How can a binder cover a surface where oily side chains sit right beside charged ones? The first call for close packing, while the second need polar partners if they are to give up their water. This is the problem posed by a site on a DUF3846 domain-containing protein from Cytophagales, and the binder here is a nanobody.

Target sequence: MRLIKIDPNTQTIEYVESTGKLNSLRELIECRMIDVCARQDNGDSLTVDDEALFLEPQPFAFRFGNYGQPVHGIALLTGTDEEGRTAEPTMTLEEAQQCVEWMGNVYTSPSFTVVPLYDRVLMPGIYPN

Starting nanobody: ELQLVESGGGLVQAGGSLTVSCAASGFTISIYAIGWSRQAPGKERELVAYIGLRGNPLYEDTVKGRFTISRDNAKNTLYLQMNSLKPEDTAMYYCARYVGGRWGEDYWGQGTQVTVSG

A model of the two together, with the target as the first chain:
Amino acid sequence: MRLIKIDPNTQTIEYVESTGKLNSLRELIECRMIDVCARQDNGDSLTVDDEALFLEPQPFAFRFGNYGQPVHGIALLTGTDEEGRTAEPTMTLEEAQQCVEWMGNVYTSPSFTVVPLYDRVLMPGIYPN
Amino acid sequence: ELQLVESGGGLVQAGGSLTVSCAASGFTISIYAIGWSRQAPGKERELVAYIGLRGNPLYEDTVKGRFTISRDNAKNTLYLQMNSLKPEDTAMYYCARYVGGRWGEDYWGQGTQVTVSG
């Protein structure tokens, strides 16, 4: 299926091919765990790196439409079928471009309930030798 | 010692149900992204379901509406309830904890075999 990839590091918005499987989505976003945000009334949403706010440094960000906080890192614009499955987005490439405002290197504060526990797990050198 | 131990696999008829479990020791499952992958003979391992850092369950499209991932923090145990099972669900099911870096499971269990006949 054809999805829309938004990359704030290269400031590009382009079509990409995906199987729609979770592994394909993670590979395109270049992350290990995904989450879904910025749900639109047309059934479109952004698939993002679940861990982006806990990385040091945080990846570059962008604003998407009326979604109320910055989105960090590579995102995929995905649609939803009648059964709640991943589908091609309803938005065109041009419509997606009109929704995106590049923010560069900004900081977004993570949820306080996650940050203290997560920092030790993500830092190099906390793994056993 | 960090361990993940899967159990509850077996032989089941098509259309049947099965719950597999993953008992974790040496760490607290509630503070990690944790989930289930499966591997059928001659196929690549695929992610089936997981619970991310924000607690949202995510499912592969082929199992949505049939499988439910959950965890019991008091028992430090992850579950996968599998309903409406099909022969194509036949695989070794692995529990995995995900930590840092690029995609890759840091710790794997030994797996539990699920076989769907019919």

All structures and binding effects described here are predicted by computer, and none has been measured. Residues are numbered sequentially along each chain, not by an antibody scheme. Every substitution is in the binder, and each variant is compared with the reference, the best design up to that point.

Gly100, in the binder's CDR3 loop, only grazes target Arg32. Does G100S strengthen or weaken the complex?

Prediction: It does neither. The binder shifts, gaining a backbone hydrogen bond to target Glu51 and losing a bond to target Leu22, a trade that may even out. The serine itself makes little contact, and the starting design remains the reference.

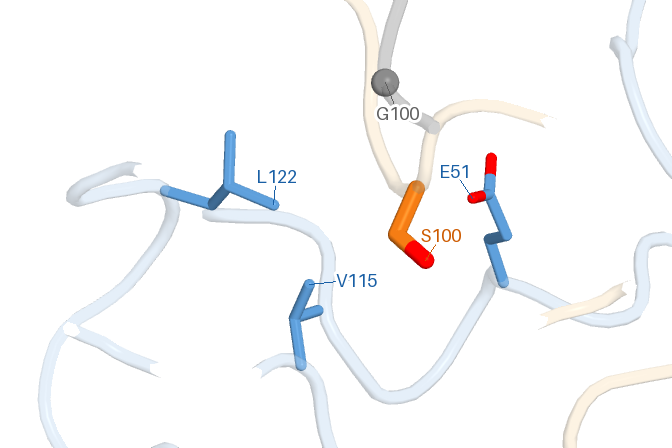
G100S near target Glu51 and Val115, with the old binder laid onto the new pose, the old residue gray, the new orange and the target's residues blue. Here and below, any dashes link polar atoms that lie close in one sampled model; the text goes by what most predictions agree on, which may be fewer bonds.

Does G100W, a much bulkier replacement for the same glycine, compromise binding?

Prediction: No, it roughly matches the reference and is not kept. In a shifted pose the tryptophan rests against target Glu51, but this added contact brings no clear benefit.

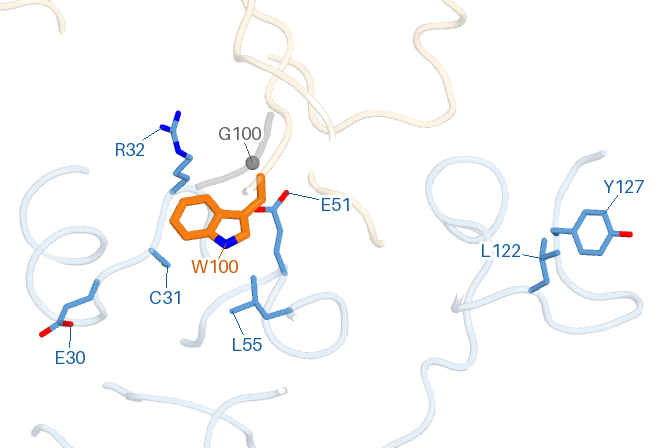
G100W with target Arg32, Glu51 and Leu55.

The binder's Tyr98, also in CDR3, lies against target Met33. Does Y98T impair binding?

Prediction: Yes, binding is impaired. No reliable pose emerges, though a plausible reason is that threonine cannot replace the broad ring covering the methionine.

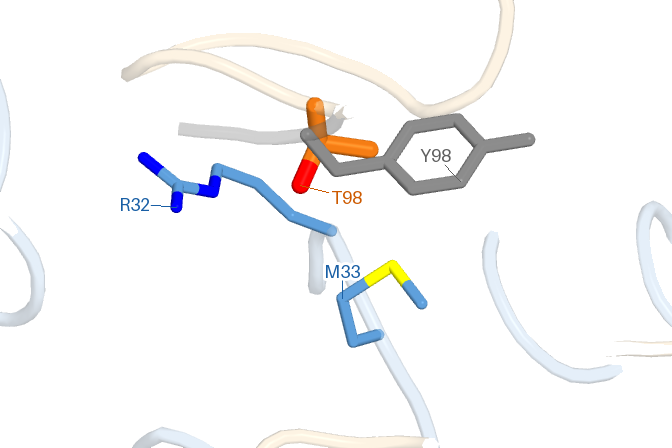
Y98T beside target Arg32 and Met33.

Does Y98S, which puts serine in place of that ring on target Met33, strengthen or weaken the complex?

Prediction: It weakens it. The pose is again uncertain, but a small side chain with a hydroxyl appears to be a poor stand-in for tyrosine.

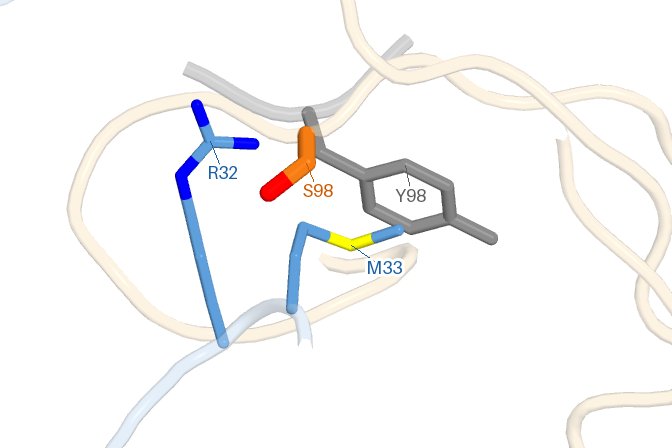
Y98S laid onto the earlier design's pose, beside target Arg32 and Met33.

Binder Tyr98 covers target Met33, while binder Gly101 brushes target Arg32. Does Y98G with G101A compromise binding?

Prediction: No, the pair about matches the reference, which stays unchanged. Both new residues skim target Arg32, and a shift brings binder Ile31 against target Leu122. That contact or the alanine may offset the missing ring.

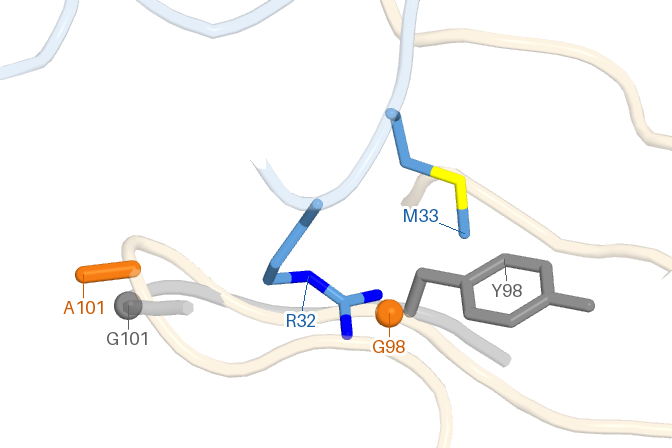
Y98G and G101A with target Arg32 and Met33.

In CDR2, the binder's Leu58 rests on target Ile34. Does L58V impair binding?

Prediction: No, binding is left about the same, and leucine stays. The smaller hydrophobic side chain seems tolerated, although its contacts cannot be placed with confidence.

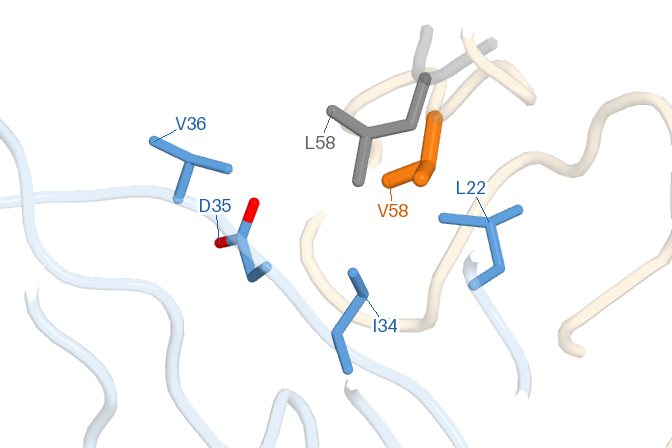
L58V near target Leu22, Ile34 and Asp35.

Val99 and Gly100 of CDR3 both make only glancing contact with target Arg32. Does V99F with G100P strengthen or weaken the complex?

Prediction: It strengthens it, and both substitutions carry forward. The pose shifts, the backbone of Phe99 hydrogen-bonds to target Arg32, and Pro100 meets target Phe54. Proline may stiffen the loop while offering a nonpolar face to the aromatic ring, but neither substitution can be credited alone.

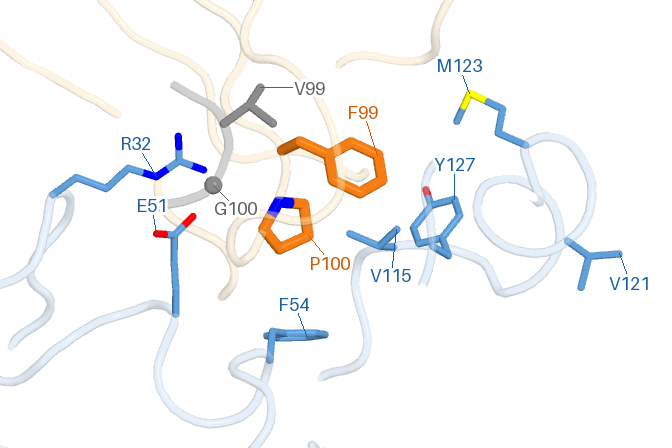
V99F and G100P with target Arg32, Glu51 and Phe54.

The binder's Asp106, in CDR3, forms a salt bridge with target Arg32. Does D106E compromise binding?

Prediction: Yes, severely, and no dependable pose remains. Glutamate keeps the charge but is one carbon longer, which suggests that the salt bridge depends on precise reach.

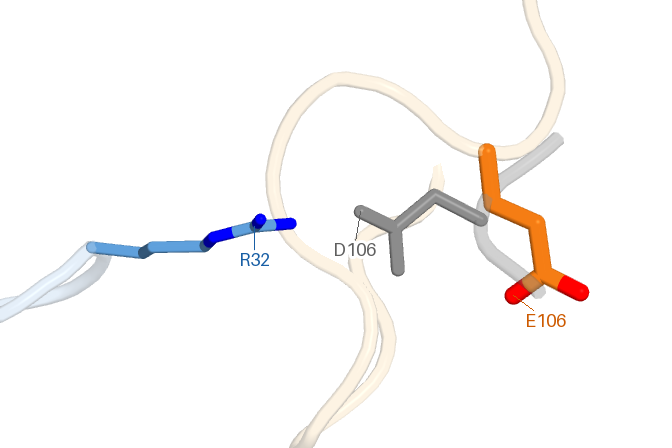
D106E beside target Arg32.

Binder Leu58 still sits against target Ile34. Does L58I impair binding?

Prediction: No, it greatly improves binding and joins the reference. Ile58 contacts both Ile34 and Asp35 of the target, and binder Asp61 regains contact with target Arg85. Isoleucine branches near the backbone like valine but retains leucine's size, a combination that may suit this target strand.

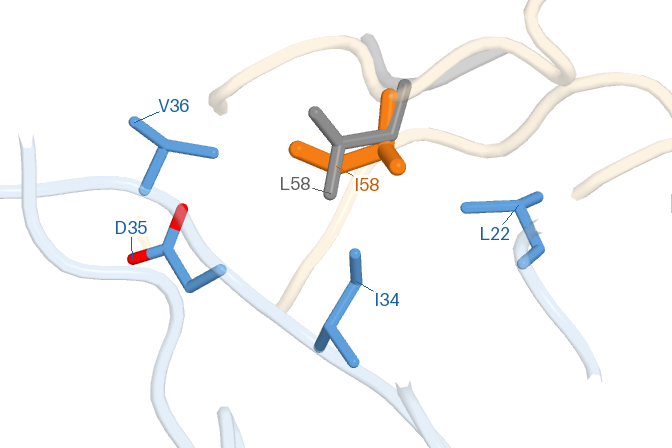
L58I with target Ile34, Asp35 and Val36.

In CDR1, Tyr32 lies against target Asp119 and hydrogen-bonds to it, while Ala33 scarcely reaches target Met33. Does Y32N with A33F strengthen or weaken the complex?

Prediction: It weakens it greatly. Asn32 loses the aspartate contact, and Phe33 presses on target Met33, Asp50 and Glu51. The binder shifts, taking its Pro100 off target Phe54. The lost hydrogen bond, a bulky ring beside two acids, or both could be responsible.

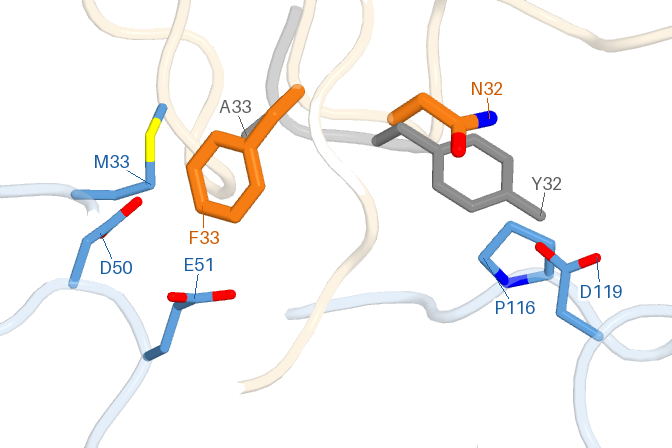
Y32N and A33F with target Met33, Asp50, Glu51 and Asp119.

Binder Tyr98 continues to cover target Met33. Does Y98P compromise binding?

Prediction: Yes, it compromises it. Proline only brushes target Arg32. The shifted binder gains CDR2 contacts with target Asp35 and Val36 but loses contacts with target Leu22, Ile34 and Asp119. The gains apparently fail to offset these losses and the missing ring.

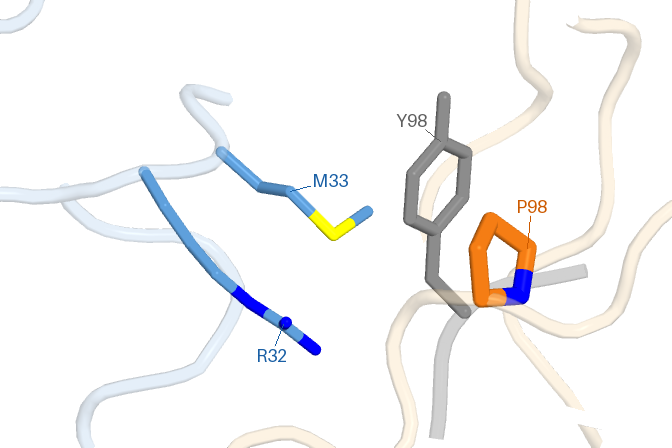
Y98P beside target Arg32 and Met33.

Ile31 of CDR1 leans on target Val115. Does I31F impair binding?

Prediction: No, binding is essentially intact, though the variant is not kept. Phenylalanine makes only faint contact with the valine, so close packing there probably contributes little.

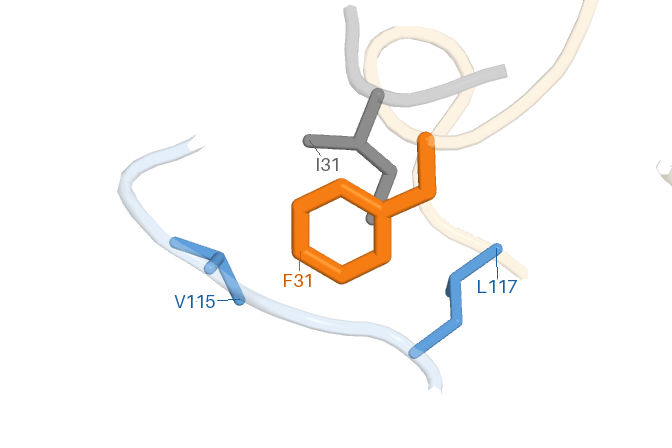
I31F near target Val115 and Leu117.

Trp103 of CDR3 lies against target Leu117 and Arg120, and its backbone hydrogen-bonds to the latter. Does W103P strengthen or weaken the complex?

Prediction: It strengthens it, giving a new reference. Binder Pro103 and Tyr98 now both contact target Arg32, and binder Ile31 meets target Pro116. Proline may help shape the loop around the arginine, outweighing the tryptophan's lost contacts.

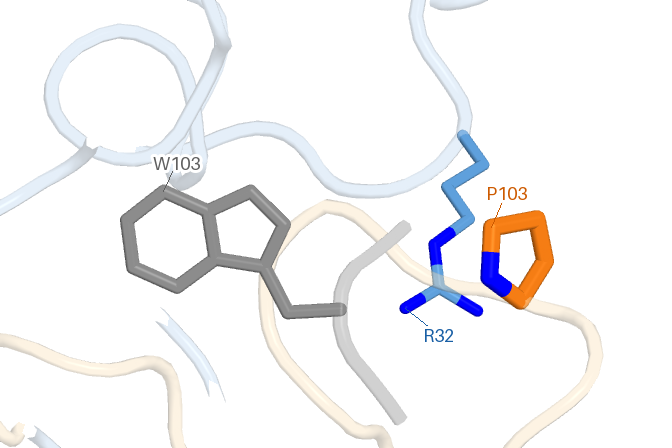
W103P beside target Arg32, with the old binder laid onto the new pose.

Tyr50 of CDR2 contacts target Met33 and Ile34 and hydrogen-bonds to the latter's backbone, while binder Pro100 rests on target Phe54. Does Y50M with P100Y compromise binding?

Prediction: Yes, by a wide margin. In the shifted pose, Met50 retains only target Met33, and Tyr100 hardly reaches target Arg32 and Glu51. Methionine has no hydroxyl for the backbone bond, but the lost packing on target Phe54 could also explain the decline.

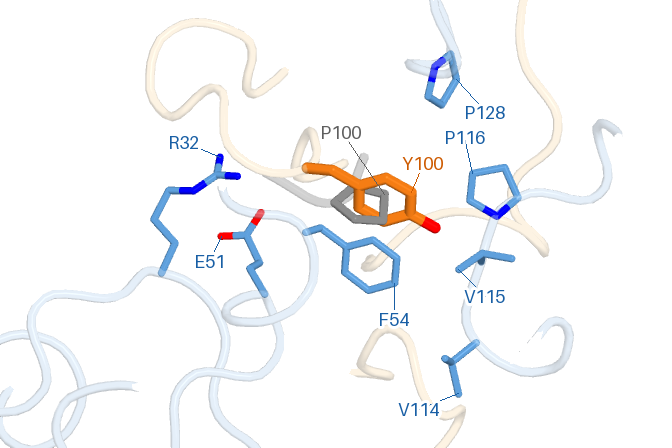
P100Y with target Arg32, Glu51 and Phe54.

Binder Tyr98 now touches target Arg32 and Met33, and the backbone of binder Phe99 bonds to that arginine. Does Y98G with F99D impair binding?

Prediction: Yes, binding is heavily impaired. Asp99 forms a salt bridge with target Arg26, but Gly98 offers almost no contact, and the binder's Pro100 leaves target Phe54 as the pose shifts. One new charge pair seems insufficient to repay the disruption of CDR3.

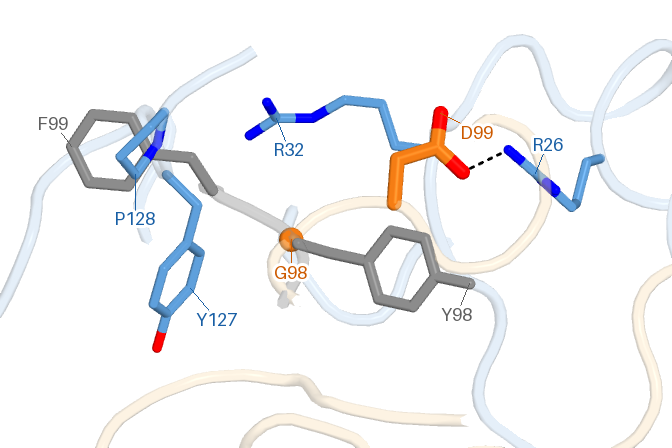
Y98G and F99D near target Arg26 and Arg32, with the old binder laid onto the new pose.

Binder Ile31 sits on target Pro116, and Gly52 of CDR2 just reaches target Asp50. Does I31R with G52S strengthen or weaken the complex?

Prediction: It strengthens it, and both are kept. Arg31 merely grazes target Phe112, whereas Ser52 nestles against target Asp35 and hydrogen-bonds to it. The pose shifts, shedding some packing but bringing binder Arg54 onto target Cys37 and binder Asn56 into a hydrogen bond with target Arg39. This polar network may explain the gain, though the pair alone cannot settle which substitution matters.

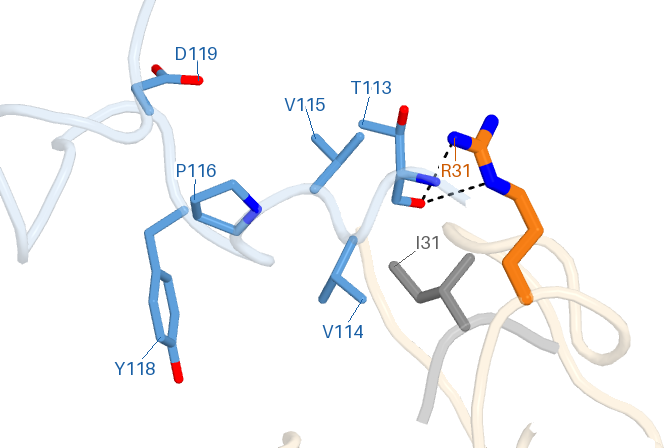
I31R near target Val115, Pro116 and Asp119.

Does S52G, which removes the binder's serine hydroxyl from target Asp35 while leaving binder Arg31 in place, compromise binding?

Prediction: Yes, it compromises it, so serine stays. Glycine makes only slight contact with target Asp50. Binder Arg54 gains a salt bridge to that acid but leaves target Cys37. This isolates a contribution from Ser52, probably through its hydrogen bond.

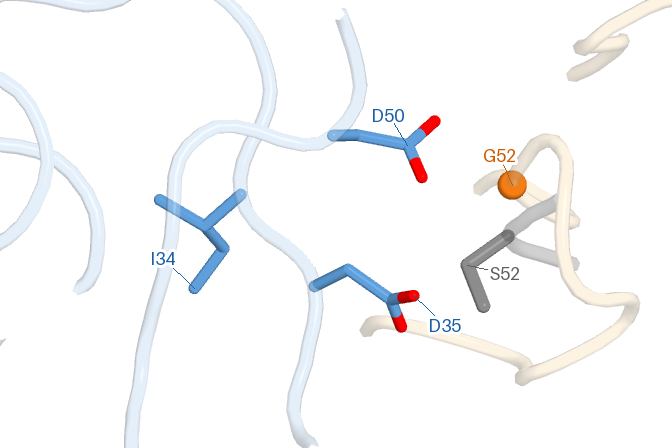
S52G with target Ile34, Asp35 and Asp50.

The best design overall carries I31R, G52S, L58I, V99F, G100P and W103P. It is predicted to bind far better than the start, and its interface is modelled with confidence.

Final nanobody: ELQLVESGGGLVQAGGSLTVSCAASGFTISRYAIGWSRQAPGKERELVAYISLRGNPIYEDTVKGRFTISRDNAKNTLYLQMNSLKPEDTAMYYCARYFPGRPGEDYWGQGTQVTVSG

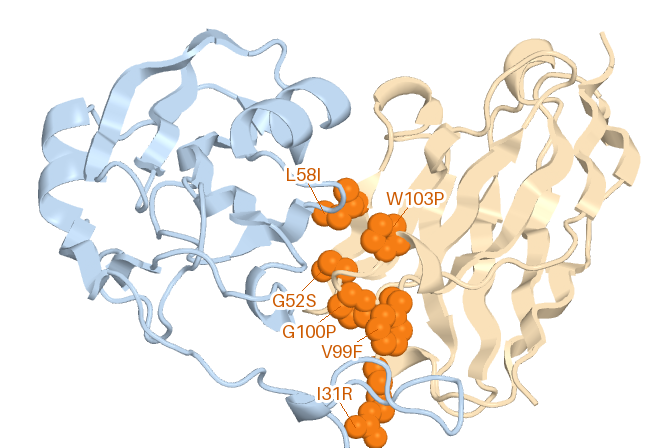
The whole final complex, with the target pale blue, the binder pale orange and the side chains that differ from the start as orange spheres.

What does this target want from a binder?

The predictions favor a CDR2 that follows the target from Met33 to Arg39 with both packing and polar partners. In the binder, Tyr50 supplies a ring for target Met33 and a hydrogen bond to the backbone of target Ile34. Isoleucine is preferred at position 58. Binder Ser52, Arg54 and Asn56 surround target Asp35 with hydrogen bonds and a positive charge, while binder Leu53 contacts target Asp50 and Phe54. The framework's Asp61 and Lys64 add bonds to the target backbone.

In CDR3, the predictions favor enclosing target Arg32 with a short acid at 106, a backbone hydrogen bond from 99 and proline at 103. Binder Tyr98 covers target Met33, and Pro100, gained together with Phe99, covers target Phe54.

They argue against lengthening the binder's Asp106, removing Ser52 or replacing Tyr98, whose loss is tolerated only in the variant that also carries G101A. The pairs Y32N with A33F and Y50M with P100Y are also best avoided. Larger rings alone, at binder position 31 or 100, bring no predicted gain, so side chains are better chosen for their shape and reach than for their bulk.